The binder covered a patch of ArsD, the arsenical resistance operon trans-acting repressor, where short helices met two loops. The helices presented nonpolar side chains flanked by aspartates, while the loops offered small side chains and exposed backbone.

Target sequence: MKKMIIFDPAMCCSTGVCGPSVNPELLRVSTLINNLNSKGILVERYNLTSNPQIFVDNKTINEILMKQGVDVLPVTVVDGKVVKMGSYPTNDEFCNLLEISSDLLKVEEKRSNTCCCKGGCC

Starting minibinder, 92 residues: SLHAFMPPLRNAANVLVAIIKQFLRQHGLPMPKGLDEKFIAALKRSAGMTEREAERDFRAVLAEVPGVSPELRRQIVGLFKRLHRFIRRKRQ

Computed backbone of the complex, before any changes:
Amino acid sequence: MKKMIIFDPAMCCSTGVCGPSVNPELLRVSTLINNLNSKGILVERYNLTSNPQIFVDNKTINEILMKQGVDVLPVTVVDGKVVKMGSYPTNDEFCNLLEISSDLLKVEEKRSNTCCCKGGCC
Amino acid sequence: SLHAFMPPLRNAANVLVAIIKQFLRQHGLPMPKGLDEKFIAALKRSAGMTEREAERDFRAVLAEVPGVSPELRRQIVGLFKRLHRFIRRKRQ
């Protein structure tokens, strides 16, 4: 099973919901990663502000930051190898990089918890 | 036994500067010319300091950045303290 690590830039939160606006790209990535993790596919994220020690200890990301600066973030690493810089993978790229079927990216249709009115309302 | 797994001070200084640049950019603030070198020097000096001394020294450098709100300052100082503490543990 491939192991993916995404190194996020500095931000208020990983969901991209910080202050009055929502970053749709961060929301897409967070939703996708949560879905993959719930299916046992390991995707880890480390944020420059929340996890600065990881950026110190990981020689790969530390060397990249030293040579190329903050503009290279986000950086995606699969099994220790850098596979993308400067943007998050697309959904198709996630499938290709993790060697998984695109069917796994689909949110399983679950029955919503259905609120039913009591018979008097209908 | 203790293992010498301490990352170089240089690596931690790179991370500190990267964080500060990213935070300032997100708040529409520039990194003043030459101040990145002062932040690097502050982290290097901190290796011989207590946490309180290191924080005081770092805050003096951060005060040279105009327009930093109290909340942003608190965030940047908190990250510095976390890195300083991490480096000190690795050196022991």
């Amino acid at each position: 099973m491939k192991k993916m690590i995404i190194f996020d830039p500095a931000m208020c939160c990983s969901t991209g919901v910080c202050g009055p606006s929502v970053n749709p790209e961060l929301l897409r990535v967070s939703t996708l990663i949560n879905n993959l993790n719930s299916k046992g596919i390991l995707v880890e994220r480390y944020n420059l502000t929340s996890n600065p020690q990881i950026f110190v200890d990981n020689k790969t990301i530390n060397e990249i930051l030293m040579k190329q600066g903050v503009d290279v973030l986000p950086v995606t690493v699969v099994d220790g190898k850098v596979v993308k810089m400067g943007s998050y993978p697309t959904n198709d790229e996630f499938c290709n990089l993790l060697e998984i079927s695109s069917d796994l990216l689909k949110v399983e249709e679950k029955r919503s918890n259905t609120c039913c009115c009591k018979g008097g309302c209908c | 036994s203790l293992h010498a797994f301490m990352p170089p001070l240089r690596n931690a200084a790179n991370v500190l500067v990267a964080i500060i640049k990213q935070f300032l950019r997100q708040h529409g603030l520039p990194m003043p010319k030459g101040l990145d070198e002062k932040f690097i020097a502050a982290l290097k000096r901190s290796a011989g300091m207590t946490e309180r001394e290191a924080e005081r020294d770092f805050r003096a450098v951060l005060a040279e950045v105009p327009g930093v709100s109290p909340e942003l300052r608190r965030q940047i100082v908190g990250l510095f303290k976390r890195l300083h503490r991490f480096i000190r543990r690795k050196r022991q």

Helix 1 of the binder ran across this patch, from the target's Val56 and Asn62 to its Ala10 loop. Helix 4 lay along the target's stretch from Thr49 to Asp57. All structures and binding outcomes here were computed, and none was checked by experiment. Each step made one or two replacements in the reference, the best design up to that point, and was judged against it.

The first step changed the binder's Phe23 to Trp and Phe86 to Gly. Phe23, in helix 1, had rested on the target's Thr49, and Phe86, in helix 4, on its Gln53, Val56 and Asp57. Predicted binding was about the same, so the starting design remained the reference. Trp23 kept the Thr49 contact, while Gly86 only grazed Gln53. The contacts did not explain why losing a ring carried no net cost.

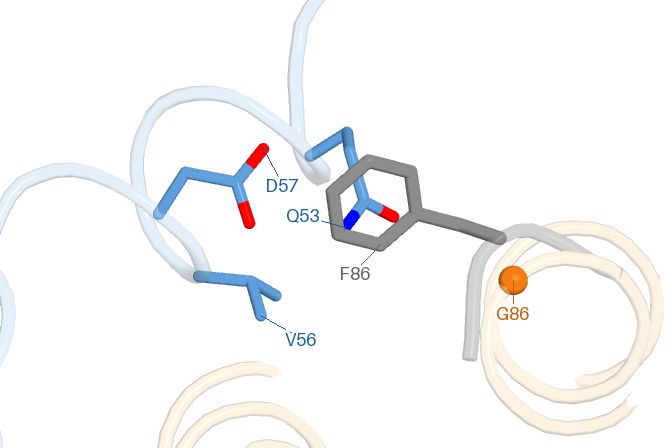
Binder Phe86 to Gly beside target Gln53, Val56 and Asp57, with the old side chain gray, the new one orange and target residues blue. Here and below, any dashes link polar atoms that lie close in one sampled model; the discussion ignores those that don't recur across predictions.

Next came Arg10 to Glu and Asn14 to Leu in binder helix 1. Arg10 had brushed the target's Met66, and Asn14 had sat against it. The variant came out level in the prediction and was set aside. Leu14 still met Met66, Glu10 had no lasting partner, and the binder's Asn11 lost its backbone hydrogen bond to target Asn62. Small gains and losses may have cancelled.

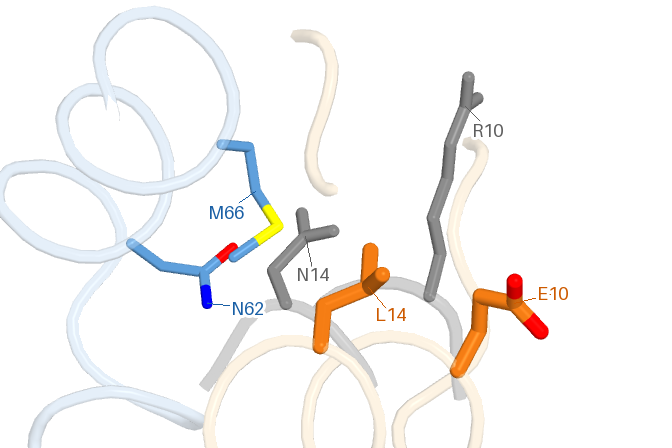
Binder Asn14 to Leu and Arg10 to Glu, with target Asn62 and Met66.

The binder's Asn11, which touched target Val56 and Asn62 besides making that bond, was then changed to Gln. Expected affinity hardly moved, and Asn stayed. Gln11 kept both interactions with Asn62 but left Val56, while binder Gln22 gained a hydrogen bond to the backbone of target Ala10. A bond made through the backbone probably depended little on side-chain length.

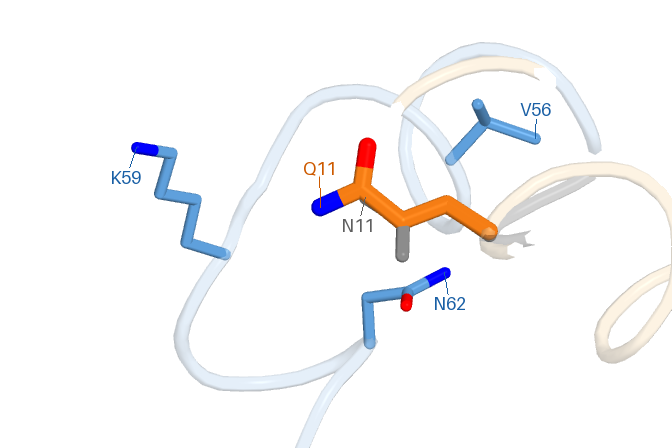
Binder Asn11 to Gln near target Val56, Lys59 and Asn62.

Another step paired Asn11 to Thr with Gln22 to Val. In helix 1, Asn11 had contacted the target's Val56 and Asn62, and Gln22 its Ala10. By the model, this variant was about as likely to bind as the reference, which stood. Both branched residues preserved the packing, although the hydrogen bond to Asn62 disappeared, suggesting that it contributed little.

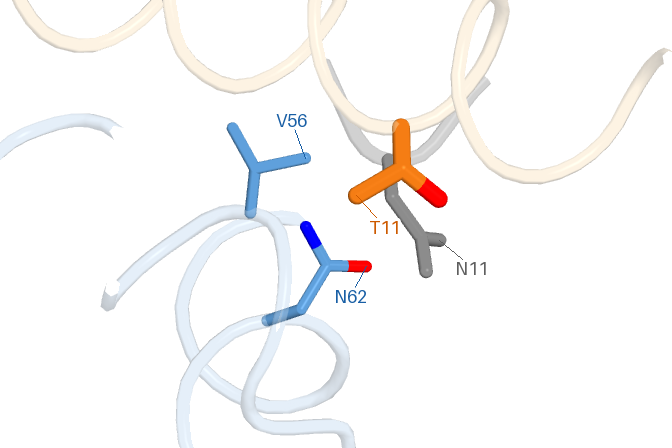
Binder Asn11 to Thr beside target Val56 and Asn62.

Arg10 to Lys and Lys90 to Arg exchanged the binder's basic residues at two sites. The first had skimmed target Met66, and the second, in helix 4, had formed a salt bridge with target Asp57. The prediction was essentially unchanged, and neither replacement was kept. Both interactions survived, as might be expected when one long, positively charged side chain stands in for another.

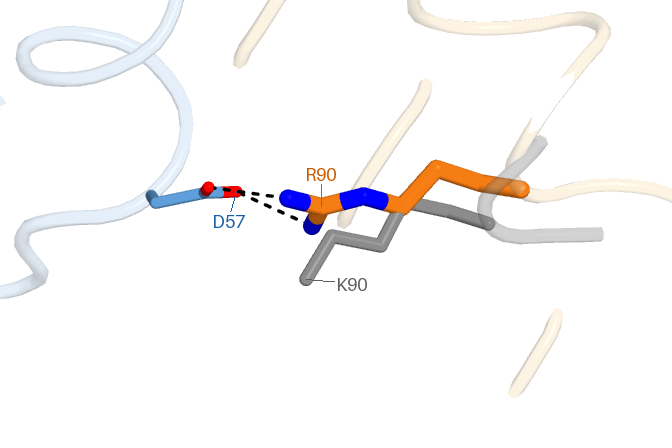
Binder Lys90 to Arg with target Asp57.

Ala18 to Leu altered the middle of binder helix 1, where the alanine had scarcely reached the target's Leu48 and Val70. This replacement was predicted to strengthen binding greatly, and the variant became the reference. Leu18 nestled against target Leu65, Met66 and Val70, probably burying nonpolar surface that a methyl group could not cover. That apparently outweighed losses elsewhere: binder Asn11 and Arg82 gave up hydrogen bonds to target Asn62 and Thr49, respectively, and binder Val15 drew away from target Phe55.

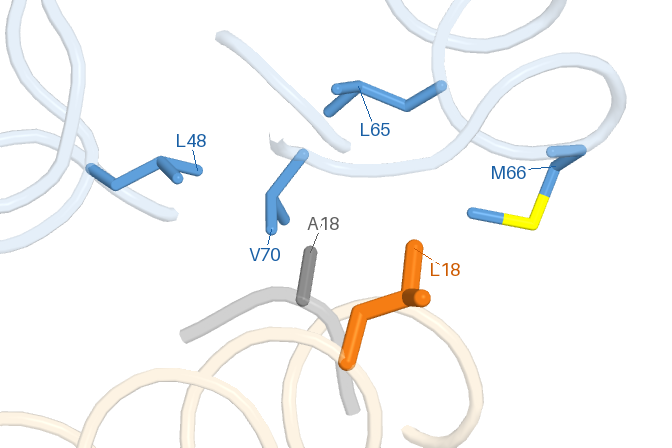
Binder Ala18 to Leu among target Leu48, Leu65, Met66 and Val70.

The same exchange was made earlier in that helix, Ala12 to Leu, where the alanine had lain against the target's Val56. The variant came out far behind in the prediction and was dropped. The model could not place it reliably on the target. The likely reason was crowding, since a methyl group already in close contact may leave no room for more atoms.

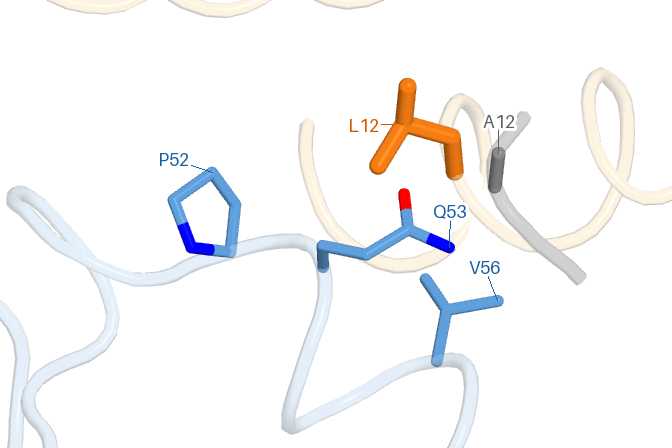
Binder Ala12 to Leu near target Pro52, Gln53 and Val56.

In binder helix 4, Arg82 to Asn shortened a side chain that had leaned on the target's Pro52. Predicted binding was much weaker, so Arg was retained. Asn82 still touched Pro52 and even formed a hydrogen bond to the backbone of target Thr49. These contacts did not account for the result, though arginine's reach or charge may have mattered.

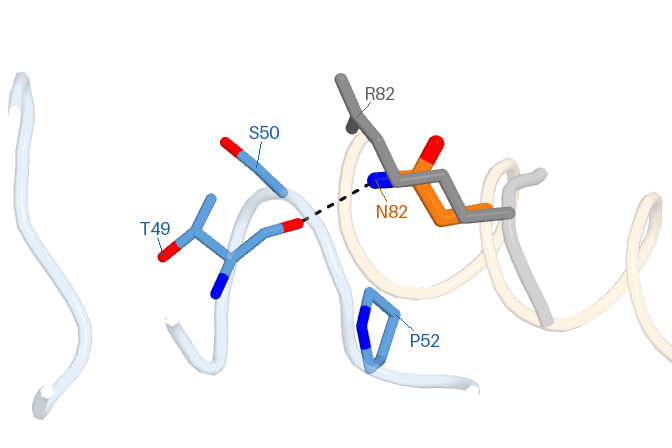
Binder Arg82 to Asn with target Thr49, Ser50 and Pro52.

Gln22 to Val was then tried alone, in a reference where the binder's glutamine lay against target Val70. It made no appreciable difference to expected affinity and was not adopted. Val22 held the same contact, and binder Arg82 regained its bond to the backbone of target Thr49. In this setting, modest packing seemed to be all that position 22 supplied.

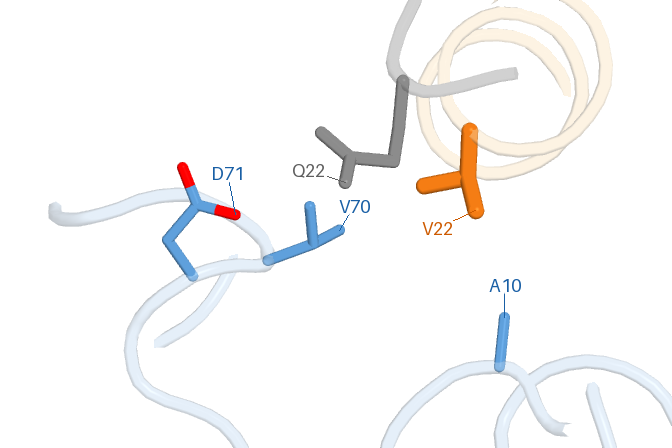
Binder Gln22 to Val near target Ala10, Val70 and Asp71.

Asn14 to Phe and Phe86 to Lys involved both contact helices of the binder. Asn14 had adjoined the target's Met66, while Phe86 had covered its Gln53, Val56 and Asp57. The model rated the pair far less likely to bind, and it was discarded. No dependable bound arrangement emerged. Either a bulky ring beside Met66 or a charge beside Val56 could have been responsible.

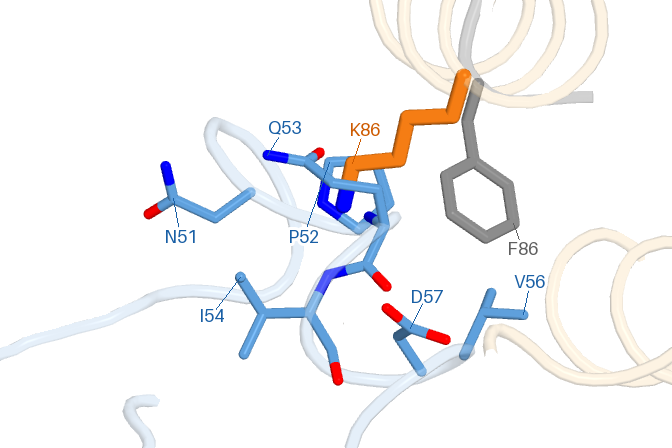
Binder Phe86 to Lys, overlaid on the earlier design's pose, near target Gln53, Val56 and Asp57.

Leu18 to Phe put an aromatic ring where the binder's leucine had met target Leu65, Met66 and Val70. This was expected to reduce affinity sharply, and Leu stayed. Phe18 reached the same residues, while binder Val15 regained target Phe55 and binder Gln22 touched and hydrogen-bonded to target Ala10. The added contacts thus gave no explanation; perhaps the flat, rigid ring fitted the site less well than leucine.

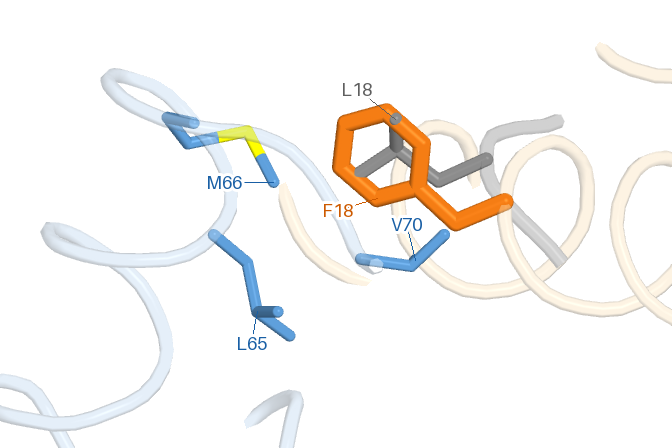
Binder Leu18 to Phe against target Leu65, Met66 and Val70.

The following step combined Ile19 to Trp with Phe23 to Tyr in helix 1. Ile19 had pressed on the target's Leu48, and Phe23 now lay only lightly against its Ala10 and Thr49. Predicted binding was weaker, leaving the reference in place. Trp19 spread over Ala10, Leu48 and Thr49, while Tyr23 met Ala10 and hydrogen-bonded to Thr49. Despite these contacts, the extra bulk may have made the helix sit less comfortably on the loops.

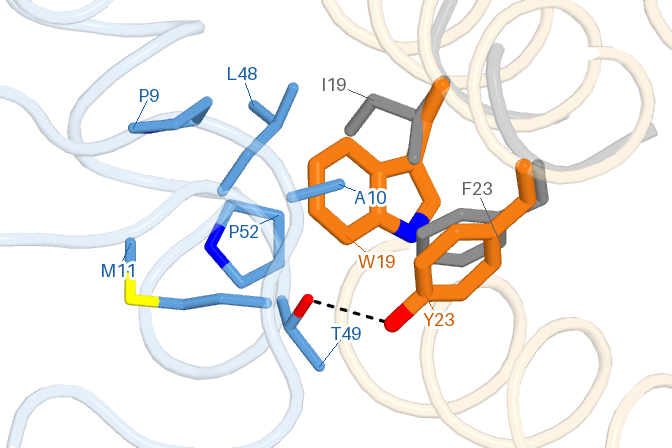
Binder Ile19 to Trp and Phe23 to Tyr, with target Ala10, Leu48 and Thr49.

Leu18 to Tyr came together with Arg25 to Tyr, also in helix 1. The leucine had occupied the target's Leu65, Met66 and Val70 patch, and the arginine had formed a salt bridge with its Asp71. In the prediction the variant fell far behind, and it was not kept. Its position on the target was uncertain. Crowding at 18 and the lost charge at 25 were both plausible causes.

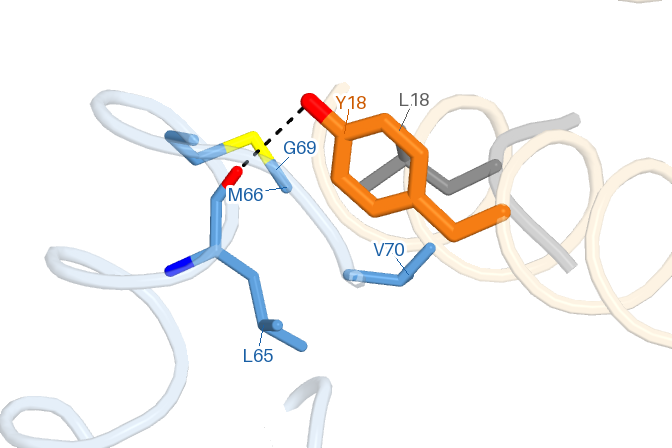
Binder Leu18 to Tyr near target Leu65, Met66, Gly69 and Val70.

Ile19 to Ala and Leu79 to Thr trimmed a side chain on each contact helix. Ile19 had touched target Leu48, and Leu79 target Pro52. Together they were expected to enhance affinity substantially, and both entered the reference. Ala19 and Thr79 kept those partners, and Thr79 added a hydrogen bond to the backbone of target Thr49. Binder Val15 recovered target Phe55, while binder Gln22 reached target Pro9 and bonded to the backbone of target Ala10. Smaller residues may have let the helices settle against the loops, but neither replacement could be credited separately.

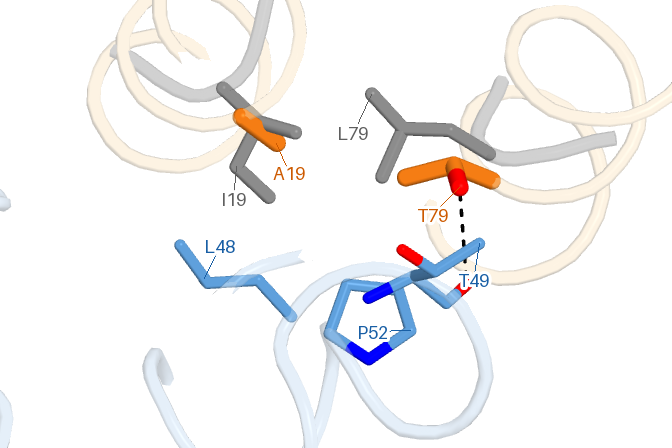
Binder Leu79 to Thr and Ile19 to Ala, with target Leu48, Thr49 and Pro52.

On this background, Leu18 to Phe was joined by Gln22 to Tyr. Leu18 had contacted the target's Leu65 and Val70, and Gln22 its Pro9, Ala10 and Val70. Binding was predicted to weaken markedly, so the reference held. Phe18 extended to target Met66 and Gly69, and Tyr22 kept the packing but lost the bond to Ala10. Since Phe18 had fared poorly alone, it may have been enough to cause the drop.

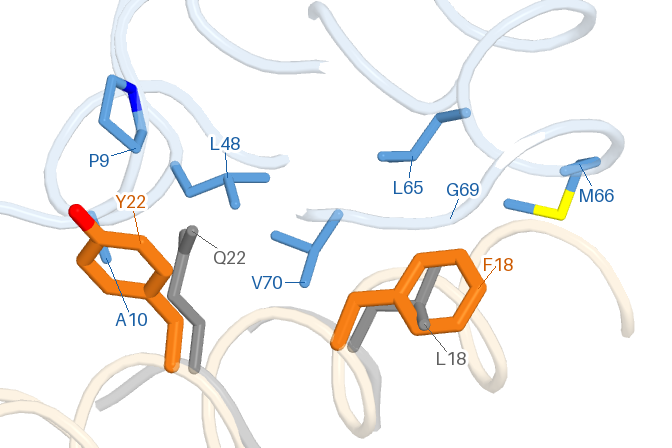
Binder Gln22 to Tyr and Leu18 to Phe, with target Pro9, Ala10, Leu65 and Val70.

Ala12 to Met and Gln22 to Phe followed. The binder's alanine had faced target Val56, and its glutamine had lain among target Pro9, Ala10 and Val70, bonded to the loop backbone. By the model, binding became much less likely, and both were rejected. No trustworthy placement was found, echoing Leu12 and again suggesting crowding there. Phe22, whose ring could not replace the hydrogen bond, may also have contributed.

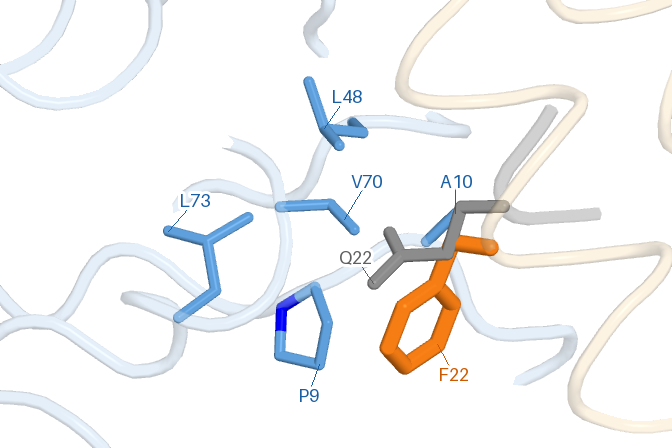
Binder Gln22 to Phe near target Pro9, Ala10 and Val70.

Phe23 to Met exchanged a binder ring, by now resting on target Ala10 and Thr49, for a flexible chain. The variant came out ahead in the prediction and took over as the reference. Met23 touched only Thr49, but binder Val15 gained contact with target Pro52, and binder Gln26 with target Ala10. The slimmer side chain probably allowed helix 1 to seat more snugly.

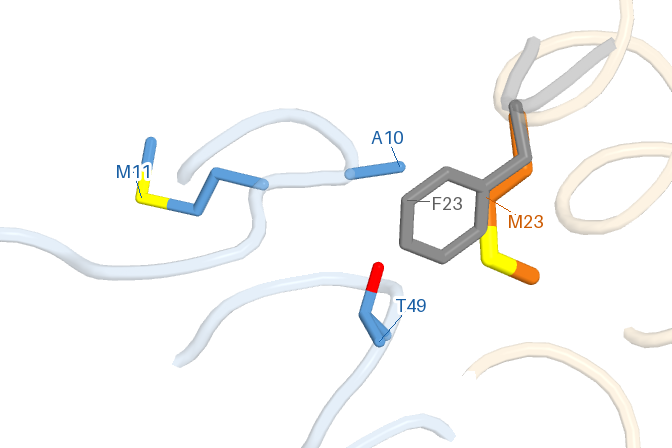
Binder Phe23 to Met beside target Ala10, Met11 and Thr49.

Gln22 to His was then paired with Met23 to Trp. The binder's Gln22 had engaged target Pro9, Ala10 and Val70, and its Met23 target Thr49. Predicted binding was far weaker, and neither was carried forward. His22 kept its neighbours but lost the hydrogen bond to Ala10, while Trp23 spanned target Ala10, Met11 and Thr49. The contacts just gained by binder Val15 and Gln26 vanished, suggesting that the rings disturbed the seating of the helix.

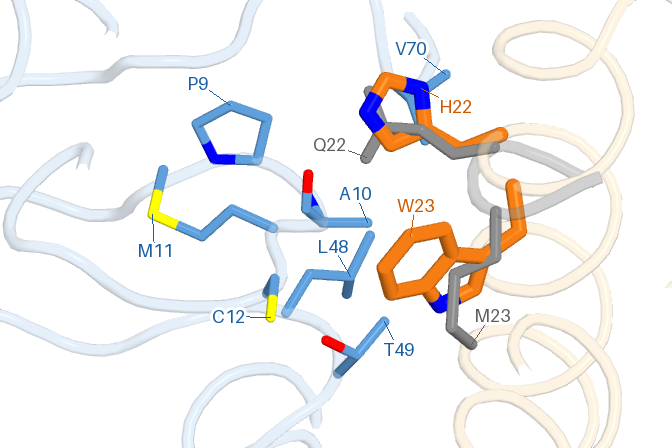
Binder Gln22 to His and Met23 to Trp, with target Pro9, Ala10, Met11 and Thr49.

The best design overall carried Ala18 to Leu, Ile19 to Ala, Phe23 to Met and Leu79 to Thr. It came out far ahead of the start in the prediction, with a confidently modelled interface.

Final binder sequence: SLHAFMPPLRNAANVLVLAIKQMLRQHGLPMPKGLDEKFIAALKRSAGMTEREAERDFRAVLAEVPGVSPELRRQIVGTFKRLHRFIRRKRQ

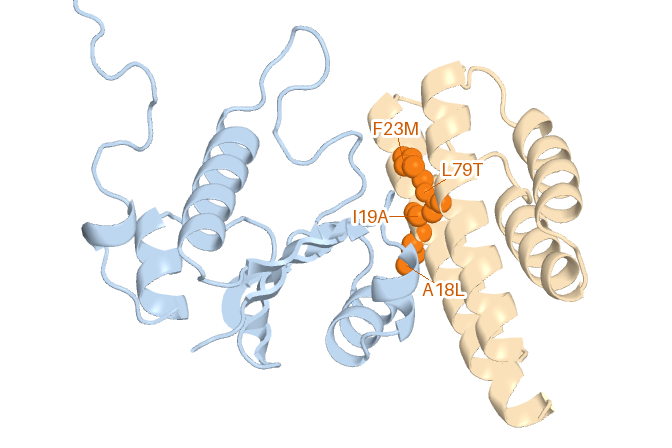
The whole final complex, with the target pale blue, the binder pale orange and side chains differing from the start as orange spheres.

Against this target, the predictions favored a nonpolar centre of carefully matched size on binder helix 1: Ala12 against target Val56, Val15 against target Pro52, Phe55 and Val56, and Leu18 against target Leu65 and Val70. At position 18, leucine was strongly preferred to both alanine and phenylalanine. Toward the target's loops, they favored a flexible Met23 and the pairing of a small Ala19 with a polar Thr79.

Around that centre, binder Gln22, Gln26, Thr79 and Arg82 hydrogen-bonded to the target's loop backbone, and the long, basic side chain at 82 was worth keeping. Binder Arg25 and Lys90 supplied positive charges for target Asp71 and Asp57, while binder Leu83 and Phe86 covered target Pro52 and Val56. Binder positions 10 and 11 tolerated the changes tried. The predictions argued against larger residues at 12 and aromatic rings at 18 and, less certainly because those replacements came in pairs, against rings at 19 or 22.